# Substitutions in an antibody Fv against the UPF0102 protein DVS28_a3416

The starting design was a 229-residue antibody Fv, modelled against a helix and a neighbouring hairpin of DVS28_a3416, a UPF0102 protein from Euzebya. Every structure and every effect on binding here was predicted by computer rather than measured.

Target: MHDRQQLGAHGEALAADHLRAAGHEILHRNWRTSVEGVRGELDLVTRDRDTLVVVEVKTRRSTLAGTASEAVGWQKRRRLRRLTGLYLAEHPHRGPVRGDVVALDLADDGRWAITHHRGVW

Starting design: VH: QVQLVQSGAEVKKPGASVKVSCKASGAIYSYAAFHWVRQAPGQGLEWMGRIDWKKGKTKYAPRLQDRVTMTRDTSTSTVYMELSSLRSEDTAVYYCARYFNPKGDYWGQGTTVTVSS VL: DVVMTQSPLSLPVTLGQPASISCKSSQSLSDNYTNTYLNWFQQRPGQSPRRLIYWASLRASGVPDRFSGSGSGTDFTLKISRVEAEDVGVYYCMQDVQAPYTFGQGTRLEIK

Computed backbone of the complex, before any changes:
């Protein structure tokens, strides 16, 4: 197992725990569409009360406390919007839809930091 | 699945040094960090410092900084804590712990160090 | 150094009854992050410490749901909804917002 792959899995697990503690219901993890030829995945799909929340999880090893680099770029946002549309076609939802970012940073001392940006895409 | 096995009990005189080992029995991710925590008899827990696995970088509690050294040997999957200029108040159980994922940690069984004249 | 103060220091409890432990820190355990750097550890007699709660309110792996943590800022609480015989031991809060990481004095939980 690759260290980077395992780091991402641990970060995603921490993100899921945080979201549950914040009142989210986890609906899907690492969701991929059944539509042939469409690539990519949604990291976490959740429900926060009546809102469907698609969560992008960014995990990294960092020495920085917080960072502006947590933004989701225009190209990535377009792809996530497409995948979200496909998700809704397969899993109907009535109500608002929101895109969140959850950033996980691992410091040299083994300490994790989490930053949850609500409604940023 | 990961076990941390520490070296056996030690009896030392004041002014001596002690070196405690902590051997990991499973795979160690390169981003793991090992912490040392001690507990004097009938007392609470005191954090002593940590060492990261990949680079061996250390951070020590300021109160112990002049007397503690932490090292690791990647070829034997072992971390070490050495405390010099021992005093009677250093009598304690010394634990190693791996803080890799705050959802769970792994602790050694503890090593009793007794400092007496 | 961040000072962690627990109360009570001794907590006799009847089996099946709830228990509550308070921990206060000398400063906020958050920095610019969403998480709160407050942990609860359990040490059973003769055993090594074990993490029960991280980030103030999240249970560590394998921890029964009768354990819950709450609080923010400088005031935190660990609750056990129904005390079982295996819960006997000493409970410590700990901050890891900044080094040196520091523990509360411990709360000894005993069955009456």
């Amino acid at each position: 197992m690759h260290d980077r792959q395992q780091l991402g899995a641990h970060g995603e697990a921490l993100a899921a725990d945080h979201l549950r503690a914040a009142g989210h219901e986890i609906l899907h993890r690492n969701w991929r569409t059944s539509v042939e030829g469409v690539r990519g995945e949604l990291d976490l799909v959740t429900r926060d009360r009546d809102t469907l929340v698609v969560v992008e999880v960014k995990t990294r090893r960092s020495t920085l406390a917080g960072t502006a680099s947590e933004a989701v770029g225009w190209q990535k946002r377009r792809r996530l919007r497409r995948l979200t549309g496909l998700y809704l076609a397969e899993h109907p939802h009535r109500g608002p839809v929101r895109g969140d970012v959850v950033a996980l940073d691992l410091a040299d001392d083994g300490r994790w930091a989490i930053t949850h940006h609500r409604g940023v895409w | 699945q990961v076990q941390l096995v520490q070296s056996g009990a030690e009896v030392k005189k004041p002014g001596a040094s002690v070196k405690v080992s902590c051997k990991a029995s499973g795979a160690i991710y390169s981003y793991a960090a090992f912490h040392w925590v001690r507990q004097a008899p009938g007392q609470g827990l005191e954090w002593m410092g940590r060492i990261d696995w990949k680079k061996g970088k250390t951070k020590y509690a300021p109160r112990l900084q002049d007397r503690v050294t932490m090292t690791r040997d990647t070829s034997t999957s072992t971390v070490y804590m050495e405390l010099s200029s021992l005093r009677s108040e250093d009598t304690a159980v010394y634990y190693c712990a791996r803080y890799f994922n705050p959802k769970g940690d792994y602790w050694g069984q503890g090593t009793t160090v007794t400092v007496s004249s | 150094d961040v000072v962690m103060t627990q109360s009570p220091l001794s907590l006799p409890v009847t089996l099946g009854q709830p228990a509550s432990i308070s921990c206060k820190s000398s400063q906020s355990l958050s920095d610019n992050y969403t998480n709160t750097y407050l942990n609860w550890f359990q040490q059973r007699p003769g055993q090594s410490p074990r993490r029960l709660i991280y980030w103030a309110s999240l249970r560590a792996s394998g921890v029964p749901d009768r354990f819950s943590g709450s609080g923010s800022g400088t005031d935190f609480t660990l609750k056990i909804s129904r005390v079982e015989a295996e819960d006997v031991g000493v409970y410590y809060c700990m901050q890891d917002v900044q080094a040196p990481y520091t523990f509360g004095q411990g709360t000894r939980l005993e069955i009456k």

Numbering runs sequentially along each chain and follows no antibody scheme. Heavy Y29, S30 and Y31 covered the start of the target helix. Further along, heavy P102, heavy K103, light Y54 and light W55 surrounded target L14, and the lysine formed a salt bridge with target D17. Heavy R50 and K57 faced the target's acidic hairpin turn, D108 and D109, while light T34, N35 and Y37 hydrogen-bonded to the backbone of the following strand.

Each round was built on and compared with the baseline, the best design up to that point.

## Round 1: heavy P102L + light V97E

Judged against the baseline, this pair was predicted to bind far more weakly. Heavy P102 had rested against target L14 and W112, and the backbone of light V97 had hydrogen-bonded to target R111. The variant could not be placed reliably, and neither substitution could be blamed alone.

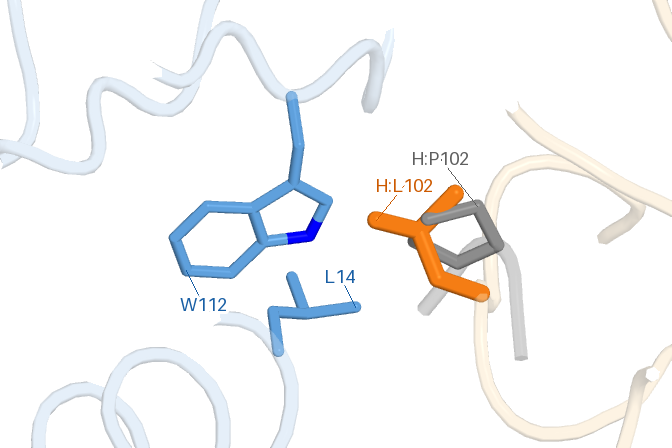
Heavy P102L laid onto the earlier pose near target L14 and W112, with the old side chain gray, the new one orange and target residues blue. Here and below, any dashes link polar atoms that lie close in one sampled model; the discussion ignores those that don't recur across predictions.

## Round 2: heavy K103S + light Y33N

Of the baseline and this variant, the better predicted binder was the baseline. Heavy S103 lost the lysine's contact with target L14 and its salt bridge to D17. Light Y33 had touched target A65 and A113 and bonded to the L64 backbone, whereas asparagine only grazed target T115. Hydrogen bonds to target W112 also disappeared. Either shortened side chain could have been responsible.

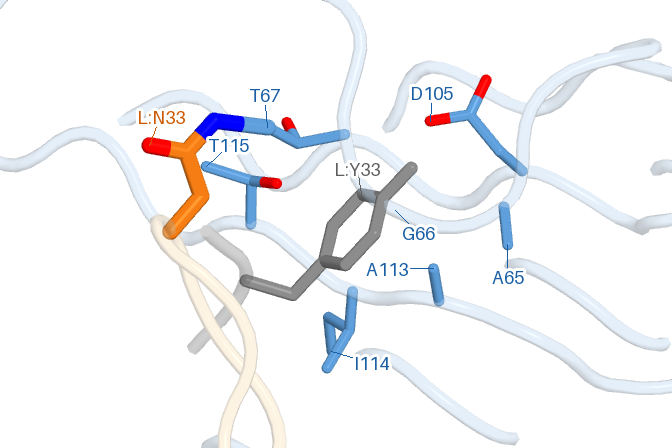
Light Y33N with target residues including A65, A113 and T115.

## Round 3: heavy S30T + light L58I

Modelling this pair suggested better binding, and it became the baseline. Heavy T30 kept the hydrogen bond to target D3 and added packing against it. Light I58 met target D17 and A21, as leucine had, and heavy K103 gained contact with target A13. Threonine's extra methyl may have helped, though neither substitution was tested alone.

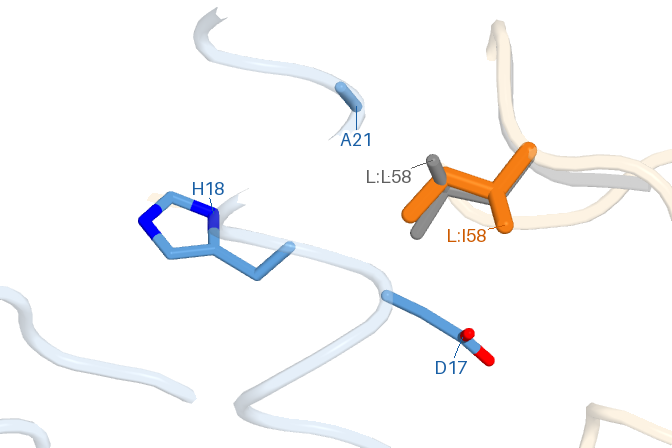
Light L58I beside target D17, H18 and A21.

## Round 4: light Y54F

By the model's reckoning, light Y54F made a stronger binder, and it was carried forward. This framework ring stayed against target L14 but gave up its hydrogen bond to target D17. The contacts did not explain the gain, although the hydroxyl may have been dispensable with heavy K103 already pairing with that aspartate.

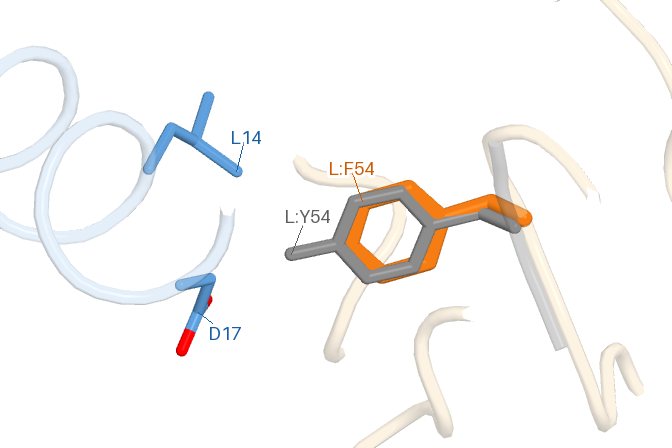
Light Y54F with target L14 and D17.

## Round 5: heavy H35N

Compared with the baseline, heavy H35N left predicted binding about the same and was not kept. Asparagine lost the histidine's hydrogen bond to the target D109 backbone, and heavy A33 and light Y101 also let go of that residue. A new salt bridge from heavy R50 to target D109 and a hydrogen bond from heavy N101 to target H10 may have compensated.

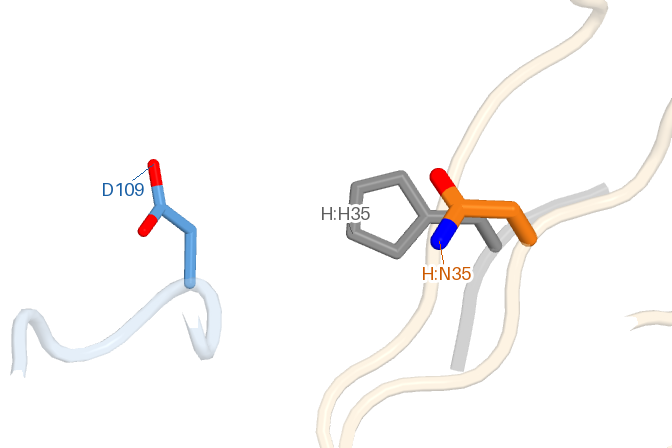
Heavy H35N next to target D109.

## Round 6: heavy Y99F

Between the baseline and heavy Y99F, the baseline was by far the better predicted binder. The CDR-H3 tyrosine had lain against target G110. With phenylalanine the pose shifted, the ring met target L64 instead, and heavy F100 left target H10. The hydroxyl seemed to matter, though no target hydrogen bond accounted for that.

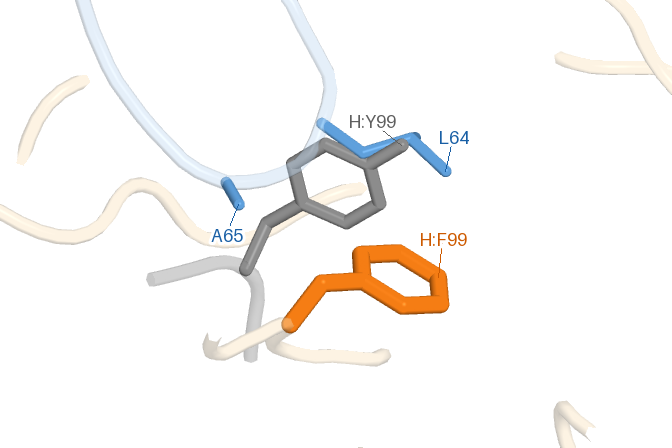
Heavy Y99F with target L64 and A65, the old binder laid onto the new pose.

## Round 7: heavy R50E

The prediction for heavy R50E pointed to much poorer binding. The CDR-H2 arginine had sat against target D109, and the variant had no dependable pose. Glutamate probably brought a repulsive negative charge up to the acidic turn.

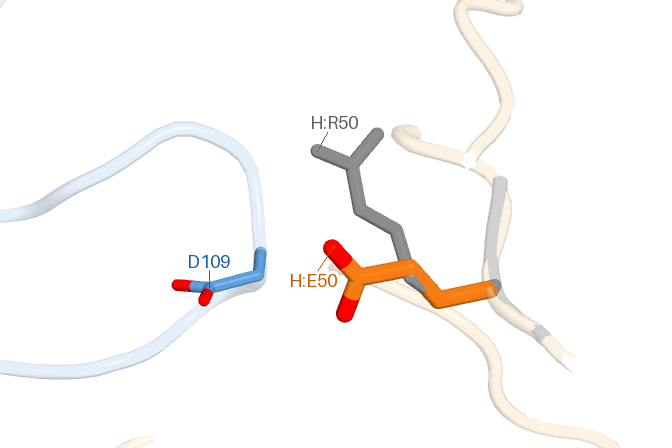
Heavy R50E laid onto the earlier pose beside target D109.

## Round 8: heavy Y99S

As modelled, heavy Y99S was a weaker binder than the baseline. Serine only brushed target D109 and G110, so the ring's packing against G110 was probably missed. The drop was milder than with phenylalanine, so ring size alone could not explain this position.

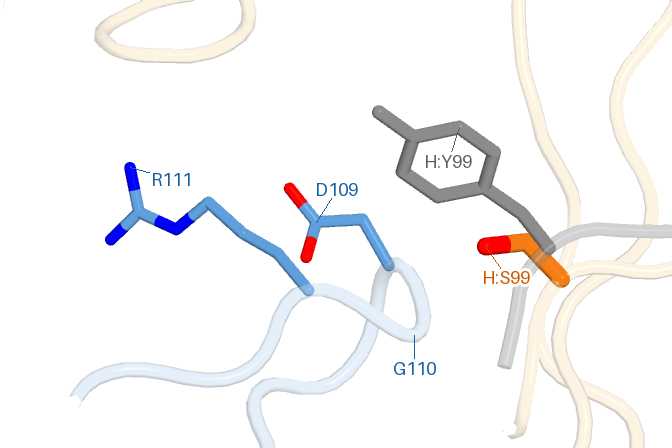
Heavy Y99S with target D109, G110 and R111.

## Round 9: heavy K103V

Set against the baseline, heavy K103V sharply diminished predicted binding. Lysine had lain along target L14 and paired with target D17, while valine made no lasting contact. Heavy F100 also lost its hold on target H10 and W112. As with serine earlier, a short neutral side chain apparently could not replace lysine's reach and charge.

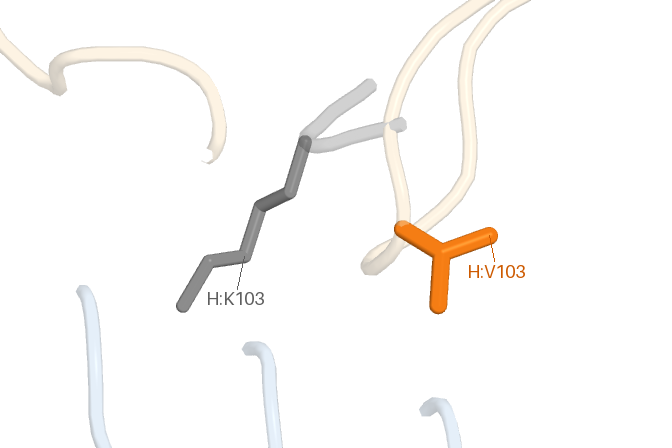
Heavy K103V, with the old binder laid onto the new pose.

## Round 10: heavy F100W + light Y37V

Of this variant and the baseline, the model strongly preferred the baseline. Heavy W100 kept the contact with target H10 and the backbone hydrogen bond to target W112. Light V37, however, scarcely reached target R111 and lost the tyrosine's bond to the W112 backbone, while light V97 lost its bond to R111. That suggested light Y37V was costly, without clearing the bulkier tryptophan.

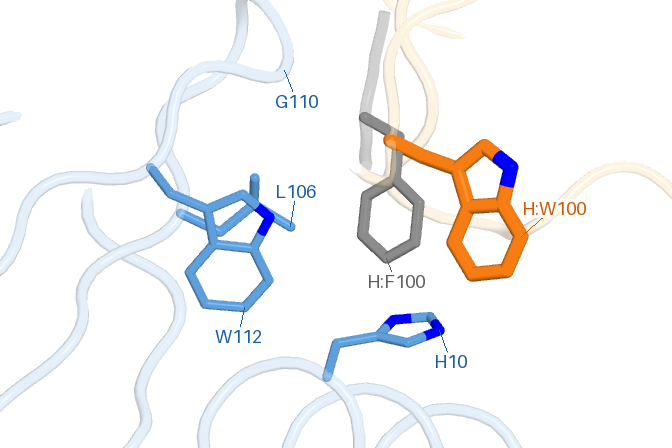
Heavy F100W among target H10, L106, G110 and W112.

## Round 11: heavy F100V + heavy P102E

Evaluating this pair suggested far poorer binding in the model. Heavy F100 had contacted target H10 and W112, and heavy P102 had touched target L14, but no trustworthy pose emerged for the variant. A charge beside that leucine, or a reshaped CDR-H3, could have been the cause.

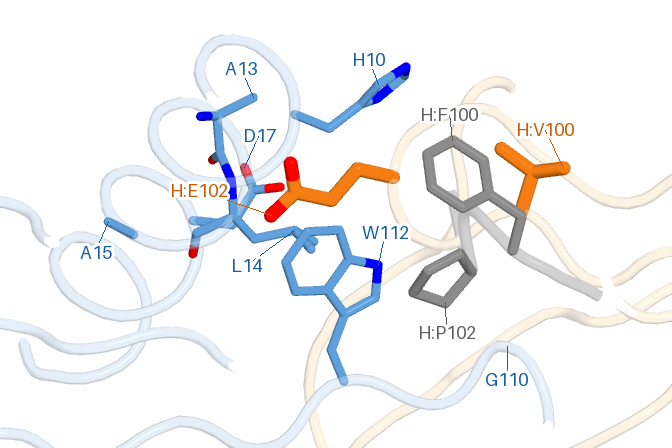
Heavy F100V + heavy P102E laid onto the earlier pose near target H10, L14, D17 and W112.

## Round 12: heavy Y29F + heavy F100G

By the model's estimate, this variant was the stronger binder, and it became the baseline. Heavy F29 traded the tyrosine's hydrogen bonds to the target D3 and L7 backbone for broader packing, adding target L7, H10 and L106 to Q6. Heavy G100 gave up target H10, kept its bond to target W112 and gained a backbone-to-backbone bond with target G110. Light W55 also bonded to the W112 backbone.

Glycine may have let the loop approach the hairpin while heavy F29 took over the histidine contact, but this round could not divide the credit.

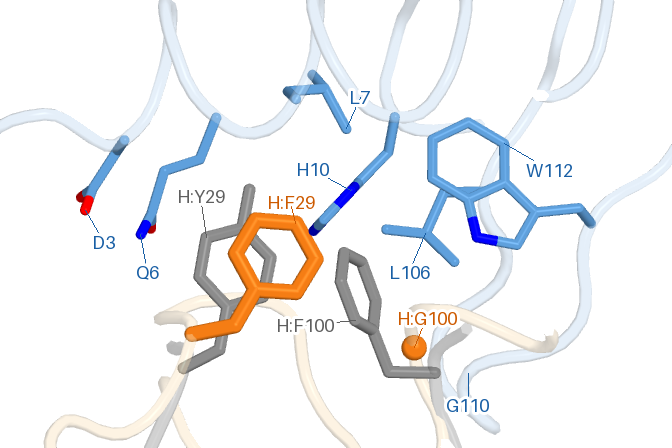
Heavy Y29F + heavy F100G with target residues including L7, H10, L106, G110 and W112.

## Round 13: light F54I

Relative to the baseline, light F54I reduced predicted binding. Phenylalanine had pressed against target L14, which isoleucine only skimmed. Hydrophobicity apparently was not enough without the ring's reach.

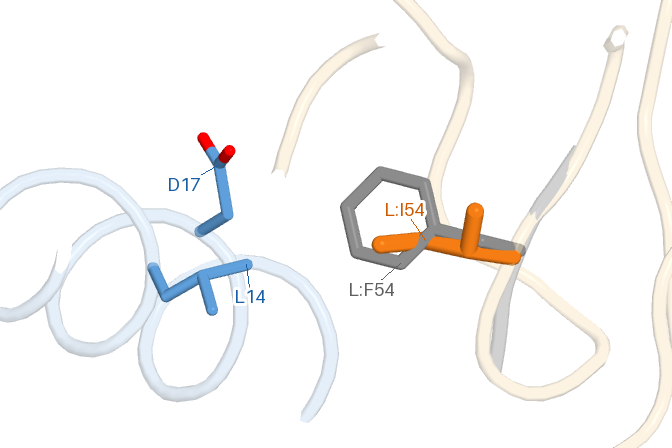
Light F54I with target L14 and D17.

## Round 14: heavy G100F + light W55I

Between this pair and the baseline, the baseline was predicted to bind much better. Heavy F100 regained target H10 but lost the backbone bonds to target G110 and W112. Light W55 had spanned target L14, W112, A113 and I114, whereas isoleucine reached only I114. The heavy K103 salt bridge also broke. Both substitutions may have contributed.

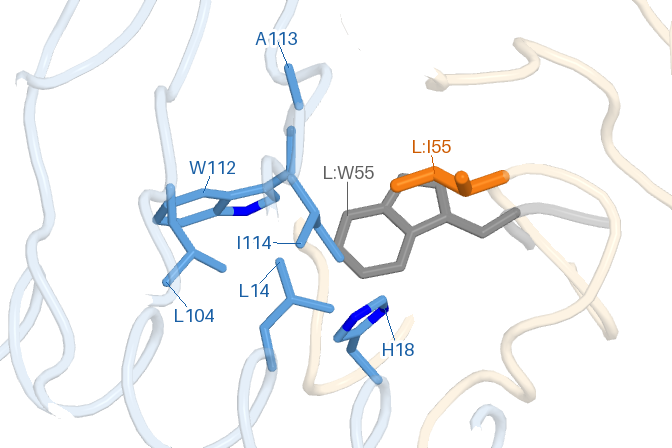
Light W55I with target residues including L14, W112, A113 and I114.

## Round 15: heavy T30S + light N35V

Modelling these substitutions suggested much weaker binding. Heavy T30 had engaged target D3, and light N35 had touched target A113 and bonded to the I114 backbone. The variant found no convincing pose. Since heavy S30 had been tolerated in the starting design, suspicion fell on valine, whose side chain cannot hydrogen-bond.

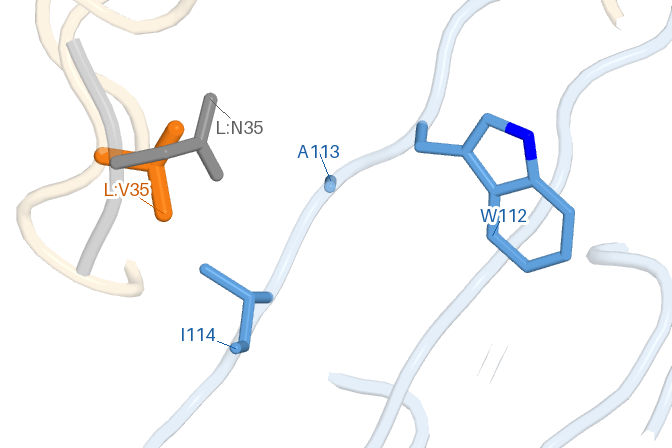
Light N35V laid onto the earlier pose by target W112, A113 and I114.

## Round 16: heavy G100M

In the model, heavy G100M was a weaker binder than the baseline. Methionine touched target H10 and kept the bond to target W112, but lost the backbone bond with target G110. Light W55 also lost its bond to the W112 backbone. This single change supported the idea that close backbone approach was worth more here than side-chain packing.

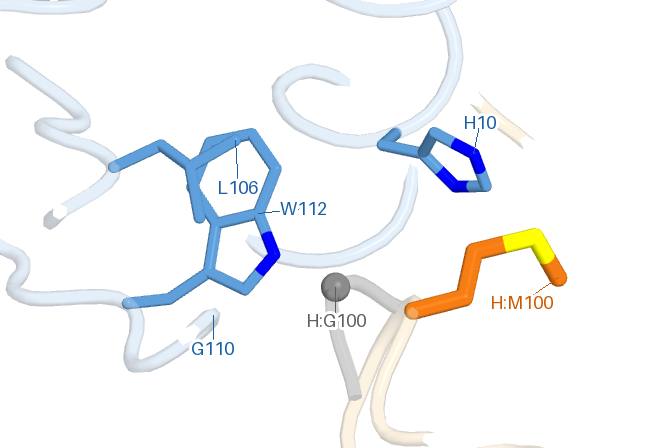
Heavy G100M among target H10, L106, G110 and W112.

## The best design and what the target wants

The best design came from round 12 and was predicted to bind far better than the start, with a confidently modelled interface. It carried heavy Y29F + S30T + F100G and light Y54F + L58I.

Final design: VH: QVQLVQSGAEVKKPGASVKVSCKASGAIFTYAAFHWVRQAPGQGLEWMGRIDWKKGKTKYAPRLQDRVTMTRDTSTSTVYMELSSLRSEDTAVYYCARYGNPKGDYWGQGTTVTVSS VL: DVVMTQSPLSLPVTLGQPASISCKSSQSLSDNYTNTYLNWFQQRPGQSPRRLIFWASIRASGVPDRFSGSGSGTDFTLKISRVEAEDVGVYYCMQDVQAPYTFGQGTRLEIK

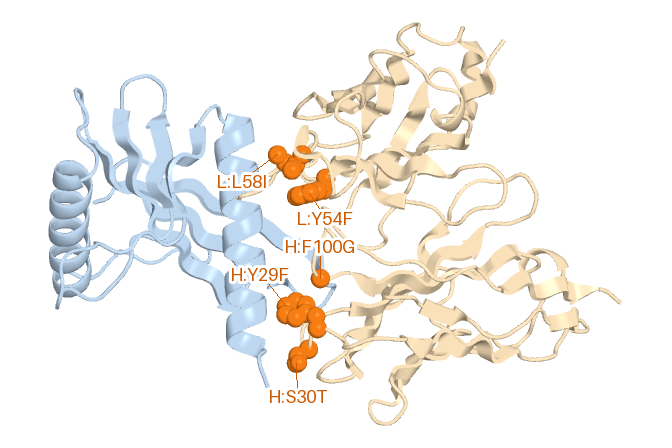
The whole final complex, with the target pale blue, the binder pale orange and side chains that differ from the start as orange spheres.

Along the helix, the predictions favored phenylalanine at light 54 against target L14 and a long, positive heavy K103 for target D17. Heavy F29, heavy T30, heavy P102, light I58 and the helix-to-strand bridge of light W55 belonged to the favored arrangement too, though each was tested only in pairs.

At the hairpin, they favored positive heavy R50 by the acidic turn, tyrosine at heavy 99 and glycine at heavy 100, while heavy 35 accepted histidine or asparagine. Paired substitutions also suggested keeping light Y33, N35 and Y37 along the target strand.

The changes to avoid, by these predictions, were a negative charge near target D108 and D109, bulk at heavy 100, and shorter side chains at the positions that reach target L14, D17 or the strand backbone.